# Tuning a nanobody against a flavin reductase

The target is flavin reductase from Micromonospora sediminicola, possibly just one domain of it.

Target sequence: MSGVDHQPHRPSWECRACYEPWPCAAGQVQLAEAYRGDRSGLTIYMGKLYAAALVELPAFPPRLLYSQFVAWTRALTR

Starting nanobody, numbered sequentially along the chain: QVQLQESGGGLVQTGGSLRLSCKASGRSFSDSVMAWSRQAPGKQREFVASIDSSGSETYYSGSVKGRFTVSRDNAKETVYLQMNDLKPEDSAVYYCAAIYSISPGGLHRLKVYWGRGTQVTVSS

Predicted starting complex, target first:
Amino acid sequence: MSGVDHQPHRPSWECRACYEPWPCAAGQVQLAEAYRGDRSGLTIYMGKLYAAALVELPAFPPRLLYSQFVAWTRALTR
Amino acid sequence: QVQLQESGGGLVQTGGSLRLSCKASGRSFSDSVMAWSRQAPGKQREFVASIDSSGSETYYSGSVKGRFTVSRDNAKETVYLQMNDLKPEDSAVYYCAAIYSISPGGLHRLKVYWGRGTQVTVSS
């Protein structure tokens, strides 16, 4: 059971559990499971978080933030 | 592999100043975003400050804004945290972080490397 919630700490967007940039590997698994059968919904949700991250993480280029937040959802096979 | 070594921690009185340094090695430092976080006993690690790869954009948590200054020297591969007007609530282990883009399987992701930390203790 994944009792540890891999949620982001803001405004840094680091994972609260593992301190990797969020979504971390475990965070991606949790999100993919929560959105099983609804990849479009997951991509839309992550797009909203990407918009917030653009404001809160201006030290990073937007294309890199898009890859971190959104691009992985389009690579899912589930 | 990236190795990070923090230094400059110590004991200081309320109202005092310290300058932390973090020396990086193992990947091109000029490609990194550098950050400082801190963790007090019994608390979650929290963001303190970050600086983009060129040093031109800096960001601070509300609790340190106006008192702390982050800077970097890409030639020396070092990031700094100047801490002024220190308060007892600033006491923590301060961690340096280097954040890079990596592309496992061709999909770009962020990867963070953490230092070992340096203790800052502010006495009243």
């Amino acid at each position: 059971m994944s009792g540890v919630d891999h949620q982001p700490h803001r405004p840094s967007w680091e994972c609260r559990a593992c301190y990797e940039p969020w979504p971390c590997a475990a965070g991606q698994v949790q999100l993919a499971e929560a959105y099983r059968g609804d990849r479009s919904g997951l991509t839309i949700y992550m797009g909203k978080l990407y918009a917030a991250a653009l404001v809160e993480l201006p030290a990073f280029p937007p294309r890199l933030l898009y890859s971190q937040f959104v691009a992985w959802t389009r690579a899912l096979t589930r | 592999q990236v190795q990070l070594q923090e230094s400059g921690g110590g004991l200081v009185q309320t109202g005092g100043s310290l300058r932390l340094s973090c020396k990086a090695s193992g990947r091109s430092f000029s490609d990194s975003v550098m950050a400082w976080s801190r963790q007090a006993p019994g608390k979650q690690r929290e963001f303190v400050a970050s600086i983009d790869s060129s040093g031109s954009e800096t960001y601070y948590s509300g609790s340190v804004k106006g008192r702390f200054t982050v800077s970097r020297d890409n030639a020396k591969e070092t990031v700094y945290l100047q801490m002024n007007d220190l308060k007892p609530e600033d006491s923590a282990v301060y961690y340096c972080a280097a954040i890079y883009s990596i592309s496992p399987g061709g999909l770009h992701r962020l990867k963070v490397y953490w230092g070992r930390g340096t203790q800052v203790t502010v006495s009243s």

All structures and binding effects here are model predictions, and experiments might show something different.

## 1. R109Y+V112I

The first mutant carried two swaps in the nanobody's CDR3 loop. Arg109 had hydrogen-bonded to the backbone of the target's Pro23, while Val112 rested against the target's Glu20 and Pro21.

Predicted binding was weaker, and the starting design remained the baseline. No reliable pose emerged. Tyrosine may have been too rigid to stand in for arginine, or isoleucine too large for valine's spot, but the two effects could not be separated.

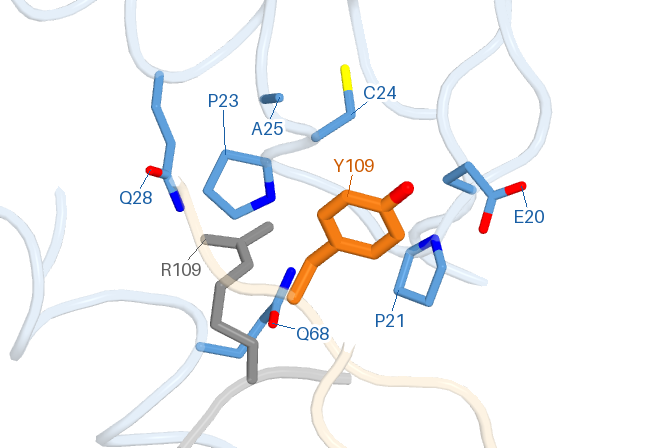
R109Y near target residues Pro23, Cys24 and Ala25, with the old side chain in gray, the new one in orange and the target's residues in blue. Throughout, dashed lines are the polar contacts of just the one model drawn; the text follows the consensus of the predictions, so the two can differ.

## 2. Y59G+L110T

Tyr59 in CDR2 had lain against the target's Pro58 and Ala59. Leu110 in CDR3 had nestled among the target's Pro21, Phe60, Leu64 and Gln68, with its backbone hydrogen-bonded to Gln68.

This mutant was predicted to bind more weakly and could not be placed with confidence. Shorter, more polar threonine would plausibly fill leucine's greasy site poorly, although the lost tyrosine ring might also have contributed.

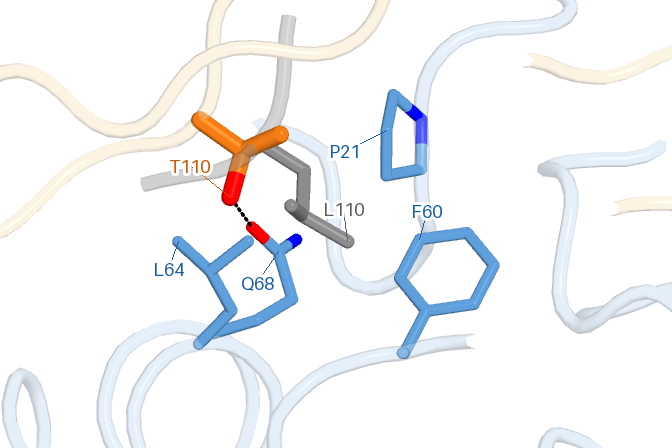
L110T among the target's Pro21, Phe60, Leu64 and Gln68.

## 3. D52P+V112Q

Asp52 in CDR2 had touched the target's Ala59, and Val112 had sat beside the target's Glu20 and Pro21.

Predicted affinity was lower, with no dependable binding geometry. Proline restricts the backbone and removes aspartate's charge, while glutamine puts a polar amide where a compact hydrophobic group had been. Either could have unsettled the interface.

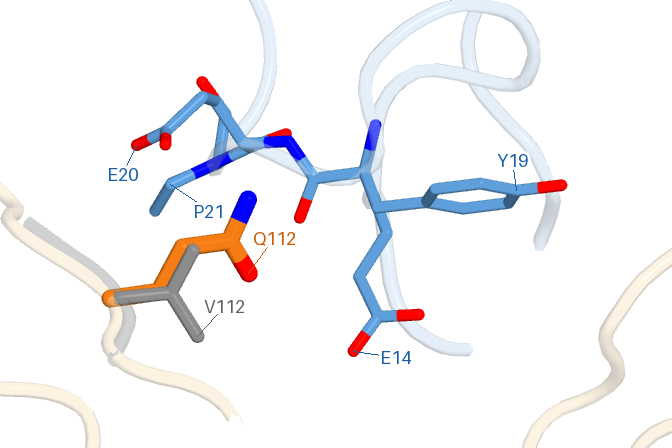
V112Q overlaid on the earlier pose, near the target's Glu14, Tyr19, Glu20 and Pro21.

## 4. S50M

Ser50 in CDR2 had made no consistent contact with the target. This swap replaced its small hydroxyl side chain with a long, flexible, hydrophobic one.

The change was expected to reduce affinity, so the baseline stayed put. The pose was too uncertain to reveal what methionine touched, leaving the loss unexplained.

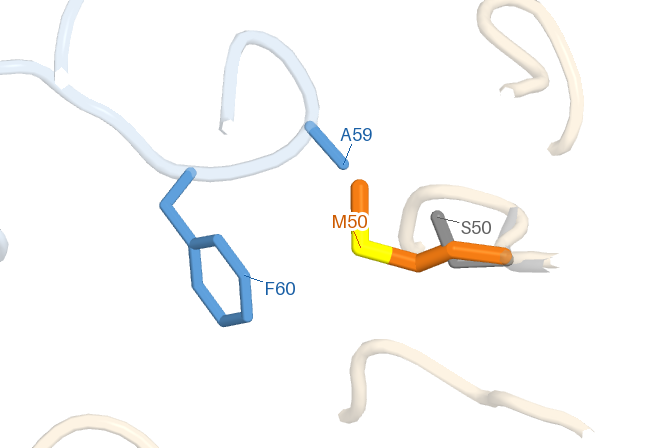
S50M overlaid on the earlier pose, beside the target's Ala59 and Phe60.

## 5. Y59L+R109N

This mutant traded the Tyr59 ring, which contacted the target's Pro58 and Ala59, for leucine. It also shortened Arg109, the partner of the target's Pro23 backbone, to asparagine.

It was inferior by the score and yielded no trustworthy pose. Asparagine can donate hydrogen bonds but may have lacked arginine's reach. The leucine's share of the loss was unknown.

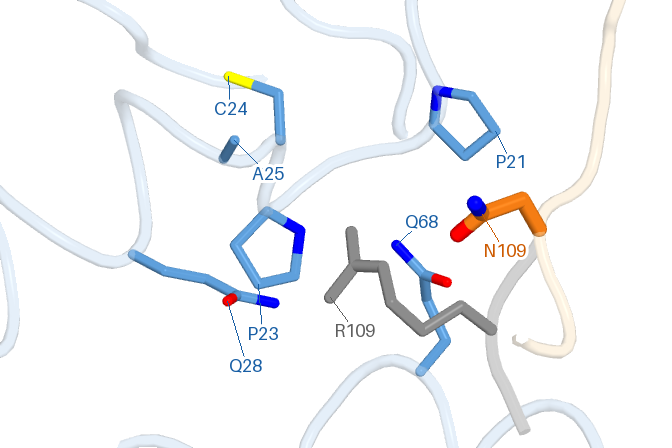
R109N near the target's Pro23, Cys24, Ala25 and Gln28.

## 6. S50M+H108S

Here the methionine swap at Ser50, which had no regular target partner, was paired with a CDR3 swap at His108, which had only grazed the target's Ser67 and Gln68.

Predicted binding was stronger, and both swaps entered the baseline. Met50 settled against the target's Leu57, Ala59 and Phe60, a hydrophobic patch well suited to it. The backbone of Ser108 hydrogen-bonded to the target's Ser67.

Since S50M alone had lowered predicted affinity, H108S made the difference in this background. Perhaps removing the histidine ring let CDR3 sit closer and brought methionine into play. H108S was never tried alone, so methionine's contribution remained uncertain.

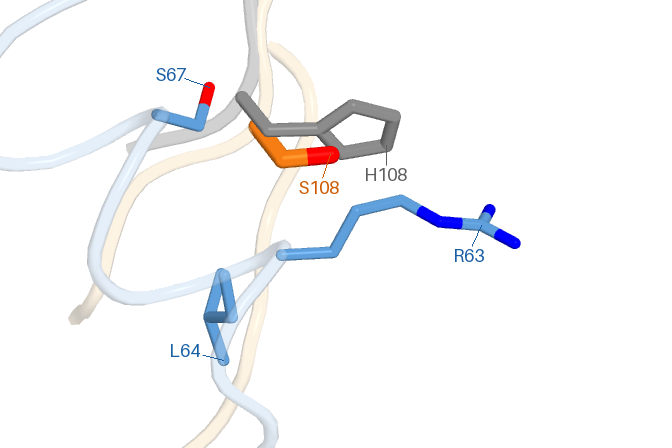
H108S beside the target's Arg63, Leu64 and Ser67.

## 7. S108N+L110R

Ser108 had provided the backbone hydrogen bond to the target's Ser67. Leu110 had still occupied the site formed by the target's Pro21, Phe60, Leu64 and Gln68.

Predicted affinity was essentially unchanged, and the baseline was kept. The nanobody, however, adopted a different pose. Asn108 skimmed the target's Glu14, Tyr19, Glu20 and Pro21, while Arg110 touched the target's Phe60 and bonded through its backbone to Glu14. These more acidic surroundings might suit a positive charge, so the tie did not show that arginine fitted leucine's original site.

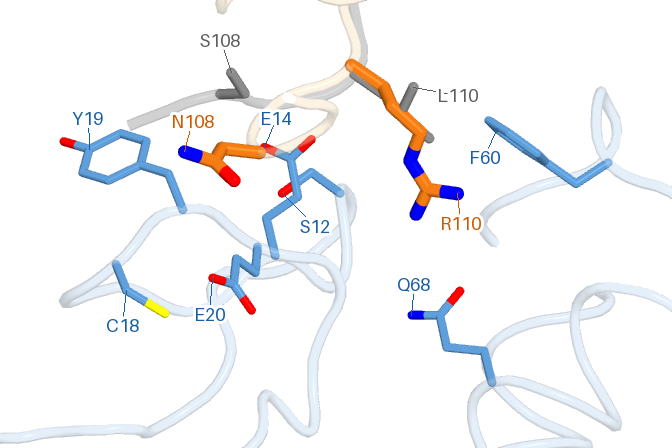
L110R and S108N near the target's Glu14, Tyr19, Glu20 and Phe60, with the old binder overlaid on the new pose.

## 8. L107W

Leu107 in CDR3 had leaned on the target's Trp72. Tryptophan kept the position hydrophobic but made it much bulkier.

The mutant was predicted to bind more weakly, and its placement was unreliable. Two aromatic rings can stack well, but only with enough room and a suitable angle, which this loop may not have offered.

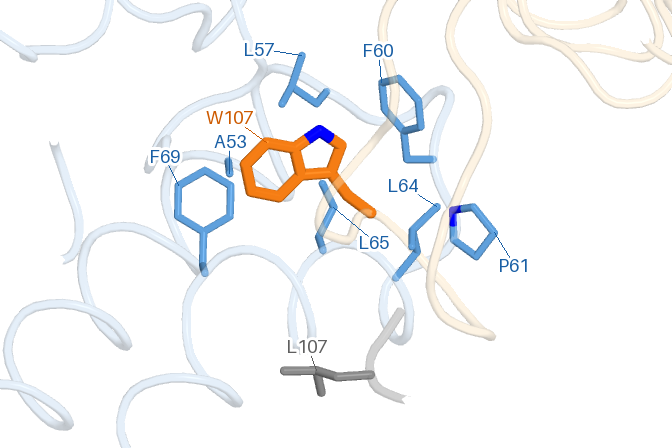
L107W overlaid on the earlier pose, with target residues including Leu57, Phe60, Leu64 and Phe69.

## 9. S101L

Ser101 in CDR3 had touched the target's Leu64, placing a small polar group against a hydrophobic helix residue.

Predicted affinity was higher with leucine, and the swap joined the baseline. The pose shifted, with Leu101 meeting the target's Ser67. The nanobody's Val33 moved from the target's Ala59 and Phe60 to Leu64, framework residue Phe47 left the target's Ser12 for Ala59, and Met50 picked up the target's Pro61. The benefit probably came from this broader reseating, more than from leucine's own contact.

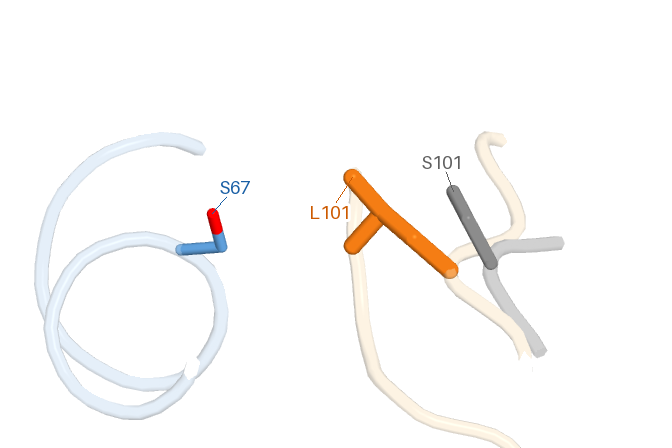
S101L beside the target's Ser67, with the old binder overlaid on the new pose.

## 10. S108G+L110F

Ser108 was now hydrogen-bonded through its backbone to the target's Gln28 and through its side chain to the backbone of the target's Ser67. Leu110 still contacted the target's Pro21, Phe60, Leu64 and Gln68.

Predicted binding was much weaker. Gly108 only brushed the target's Ser67 and Gln68. Phe110 kept contact with the target's Phe60 and Gln68 but lost Pro21, Leu64 and the backbone hydrogen bond.

The pose also slid. The nanobody's Ser37, Gln44 and Arg45 found the target's Pro58 or Ala59, while its Val33, Phe47 and Met50 each lost a partner. A missing hydroxyl, an ill-fitting ring or both may have dislodged CDR3.

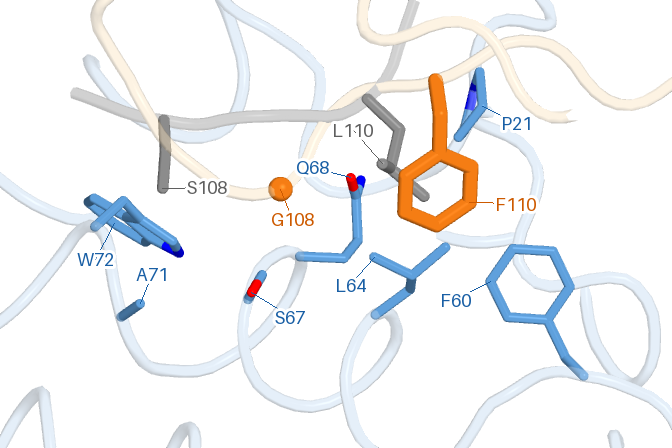
L110F and S108G near the target's Pro21, Phe60, Leu64, Ser67 and Gln68.

## 11. R109P

In the current baseline, Arg109 had lain along the target's Cys24 and Ala25.

Proline was expected to reduce affinity sharply, and no convincing pose was found. It removed a long, charged side chain and a backbone hydrogen-bond donor. Its ring may also have distorted the loop between the nanobody's Ser108 and Leu110, both of which bonded to the target through their backbones.

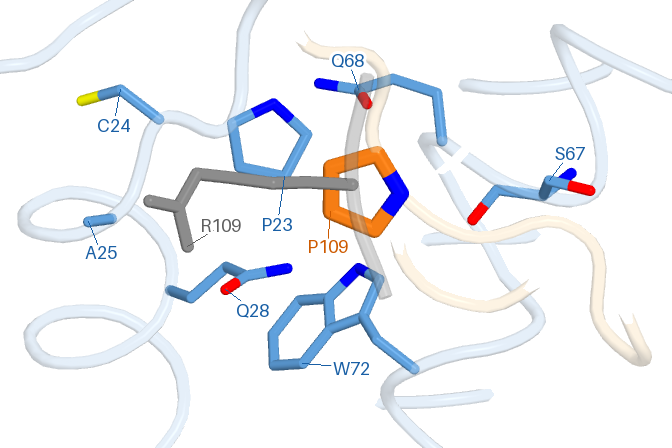
R109P overlaid on the earlier pose, near the target's Pro23, Cys24, Ala25 and Gln28.

## 12. V33W+S53G

Val33 in CDR1 had contacted the target's Leu64, whereas Ser53 in CDR2 had no lasting target contact.

This mutant was predicted to bind more tightly and became the baseline. Trp33 spread across the target's Pro61, Arg63 and Leu64, while Gly53 stayed out of the interface. A broad indole ring suits proline, leucine and the long stem of arginine. That made tryptophan the likelier contributor, although glycine could have helped indirectly.

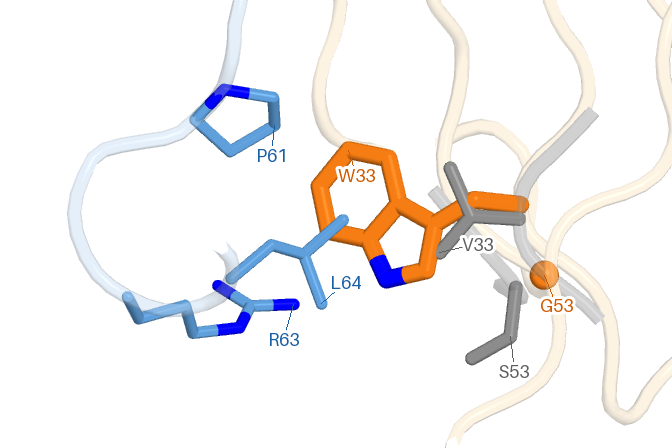
V33W and S53G, with the target's Pro61, Arg63 and Leu64.

## 13. G106M

Gly106 in CDR3 had made only glancing contact with the target's Ala75.

Predicted binding stayed about the same, and the swap was not retained. Met106 was just as marginal against Ala75. Extra hydrophobic bulk apparently offered little where the side chain had almost no target surface to cover.

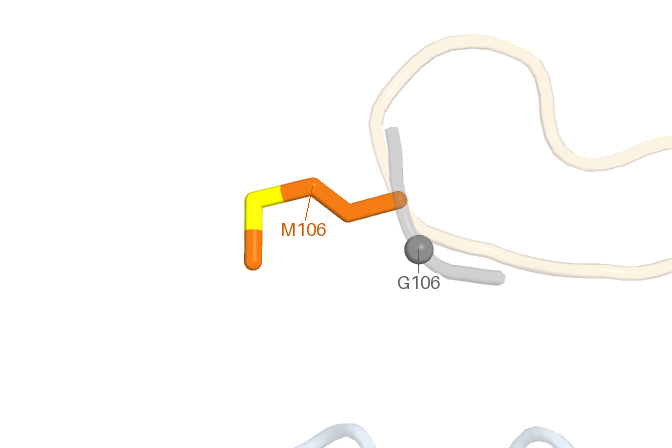
G106M, with no target residue close enough to be drawn.

## 14. W33V+L101T

Trp33 had covered the target's Pro61, Arg63 and Leu64, while Leu101 by now only grazed the target's Ser67. Both were exchanged for smaller residues.

Predicted affinity was far lower, and the complex had no well-defined pose. Valine could hardly span the same surface as tryptophan. Threonine might also have undone the seating that leucine had encouraged, but this pair alone could not apportion the loss.

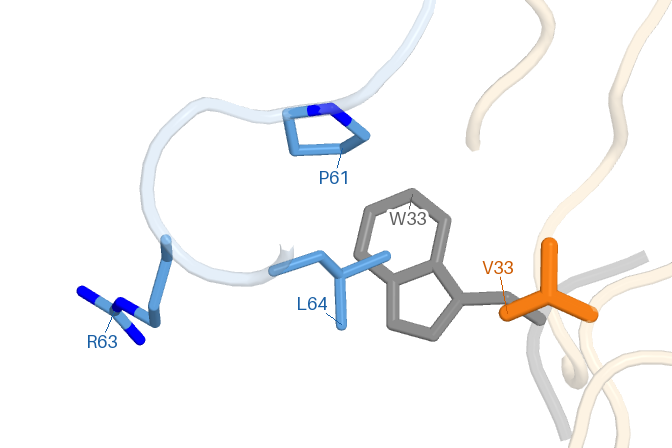
W33V beside the target's Pro61, Arg63 and Leu64.

## 15. D52N+Y59F

Asp52 had lightly touched the target's Arg63, and Tyr59 had rested on the target's Ala59, Pro61 and Pro62. One swap removed a charge and the other a hydroxyl.

Despite these modest changes, the mutant was markedly inferior by the score. Asn52 still just reached Arg63, Phe59 retained only Pro61, and the nanobody's Leu110 lost the target's Pro21. Neutralizing aspartate may have removed an attraction to arginine that needed little direct contact, though the ring's altered fit could also have mattered.

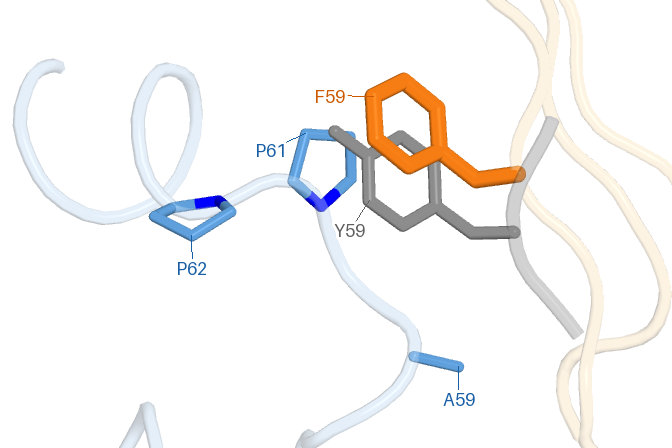
Y59F near the target's Ala59, Pro61 and Pro62.

## 16. R109G

This swap removed the entire side chain of Arg109, which had run alongside the target's Cys24 and Ala25.

Predicted binding was much weaker, with no credible pose. Glycine loosens a backbone and proline stiffens it, yet both had now fared badly here. Tyrosine and asparagine had also appeared only in inferior pairs. The simplest inference was that arginine's long, charged side chain itself mattered.

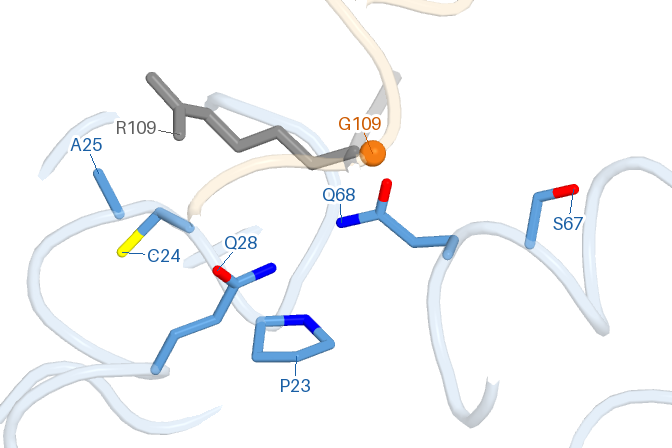
R109G near the target's Pro23, Cys24, Ala25 and Gln28.

## 17. W33V

Trp33, which spanned the target's Pro61, Arg63 and Leu64, was returned to valine, this time with Leu101 and Gly53 left in place.

Predicted affinity was lower. Val33 reached only Leu64, and the nanobody's Glu57 lost its salt bridge to the target's Arg63. This isolated a benefit from tryptophan, which may both cover the surface and hold Arg63 in position for pairing. The steeper drop with W33V+L101T suggested that Leu101 also mattered despite its slight contact.

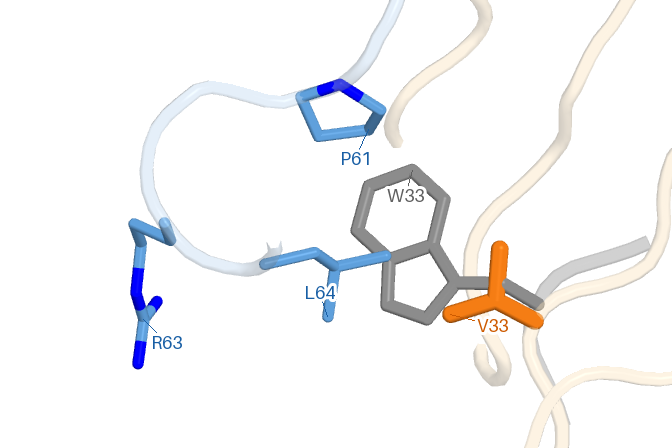
W33V with the target's Pro61, Arg63 and Leu64.

## 18. Y59G

Tyr59 had contacted the target's Ala59, Pro61 and Pro62. This mutant removed its side chain and changed nothing else.

The swap was expected to enhance affinity and was adopted. Gly59 hardly touched the target's Ala59, but the nanobody's Glu57 gained contact with the target's Pro61, while its Leu110 lost the target's Phe60. Removing the ring may have let CDR2 settle closer. The earlier loss with Y59G+L110T could therefore have reflected the threonine, or the different starting pose.

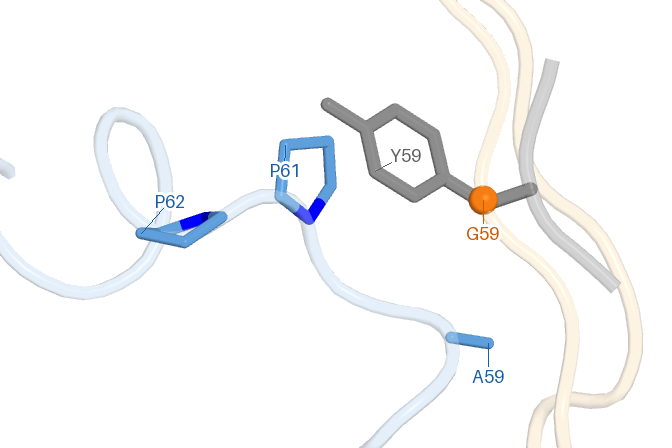
Y59G beside the target's Ala59, Pro61 and Pro62.

## What this target wants

The best design combined V33W, S50M, S53G, Y59G, S101L and H108S. Its predicted binding was far stronger than the starting nanobody's, and its interface was modelled with confidence.

Final sequence: QVQLQESGGGLVQTGGSLRLSCKASGRSFSDSWMAWSRQAPGKQREFVAMIDGSGSETGYSGSVKGRFTVSRDNAKETVYLQMNDLKPEDSAVYYCAAIYLISPGGLSRLKVYWGRGTQVTVSS

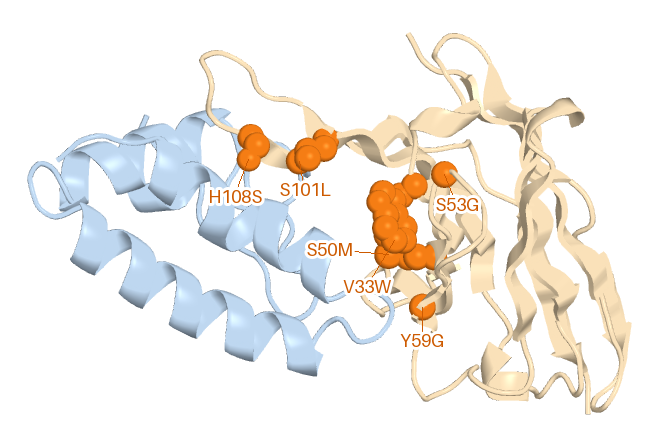
The whole final complex, with the target in pale blue, the binder in pale orange and side chains that differ from the start as orange spheres.

The predictions favored hydrophobic coverage of the target's Ala59 to Leu64 stretch. On the nanobody, that meant a broad tryptophan at 33, supported by Met50 and Phe47. Acidic Asp52 and Glu57 both formed salt bridges to the target's Arg63, and glycine was preferred to tyrosine at binder position 59 in this setting.

In CDR3, the predictions favored leucine at 101, a small serine at 108 bonding through its backbone to the target's Gln28, and arginine at 109 lying along the target's Cys24, Ala25 and Gln28. Leu110 fitted among the target's Pro21, Leu64 and Gln68, with a backbone hydrogen bond to Gln68. Leu107, Lys111 and Val112 completed the interface, meeting the target's Leu76, Glu20 and Pro21 respectively.

The clearest changes to avoid were glycine or proline at binder position 109, tryptophan at 107 and a return to valine at 33, while methionine at 106 offered no predicted gain. Replacing Asp52, Leu110 or Val112 also looked unpromising, although that evidence came only from paired swaps.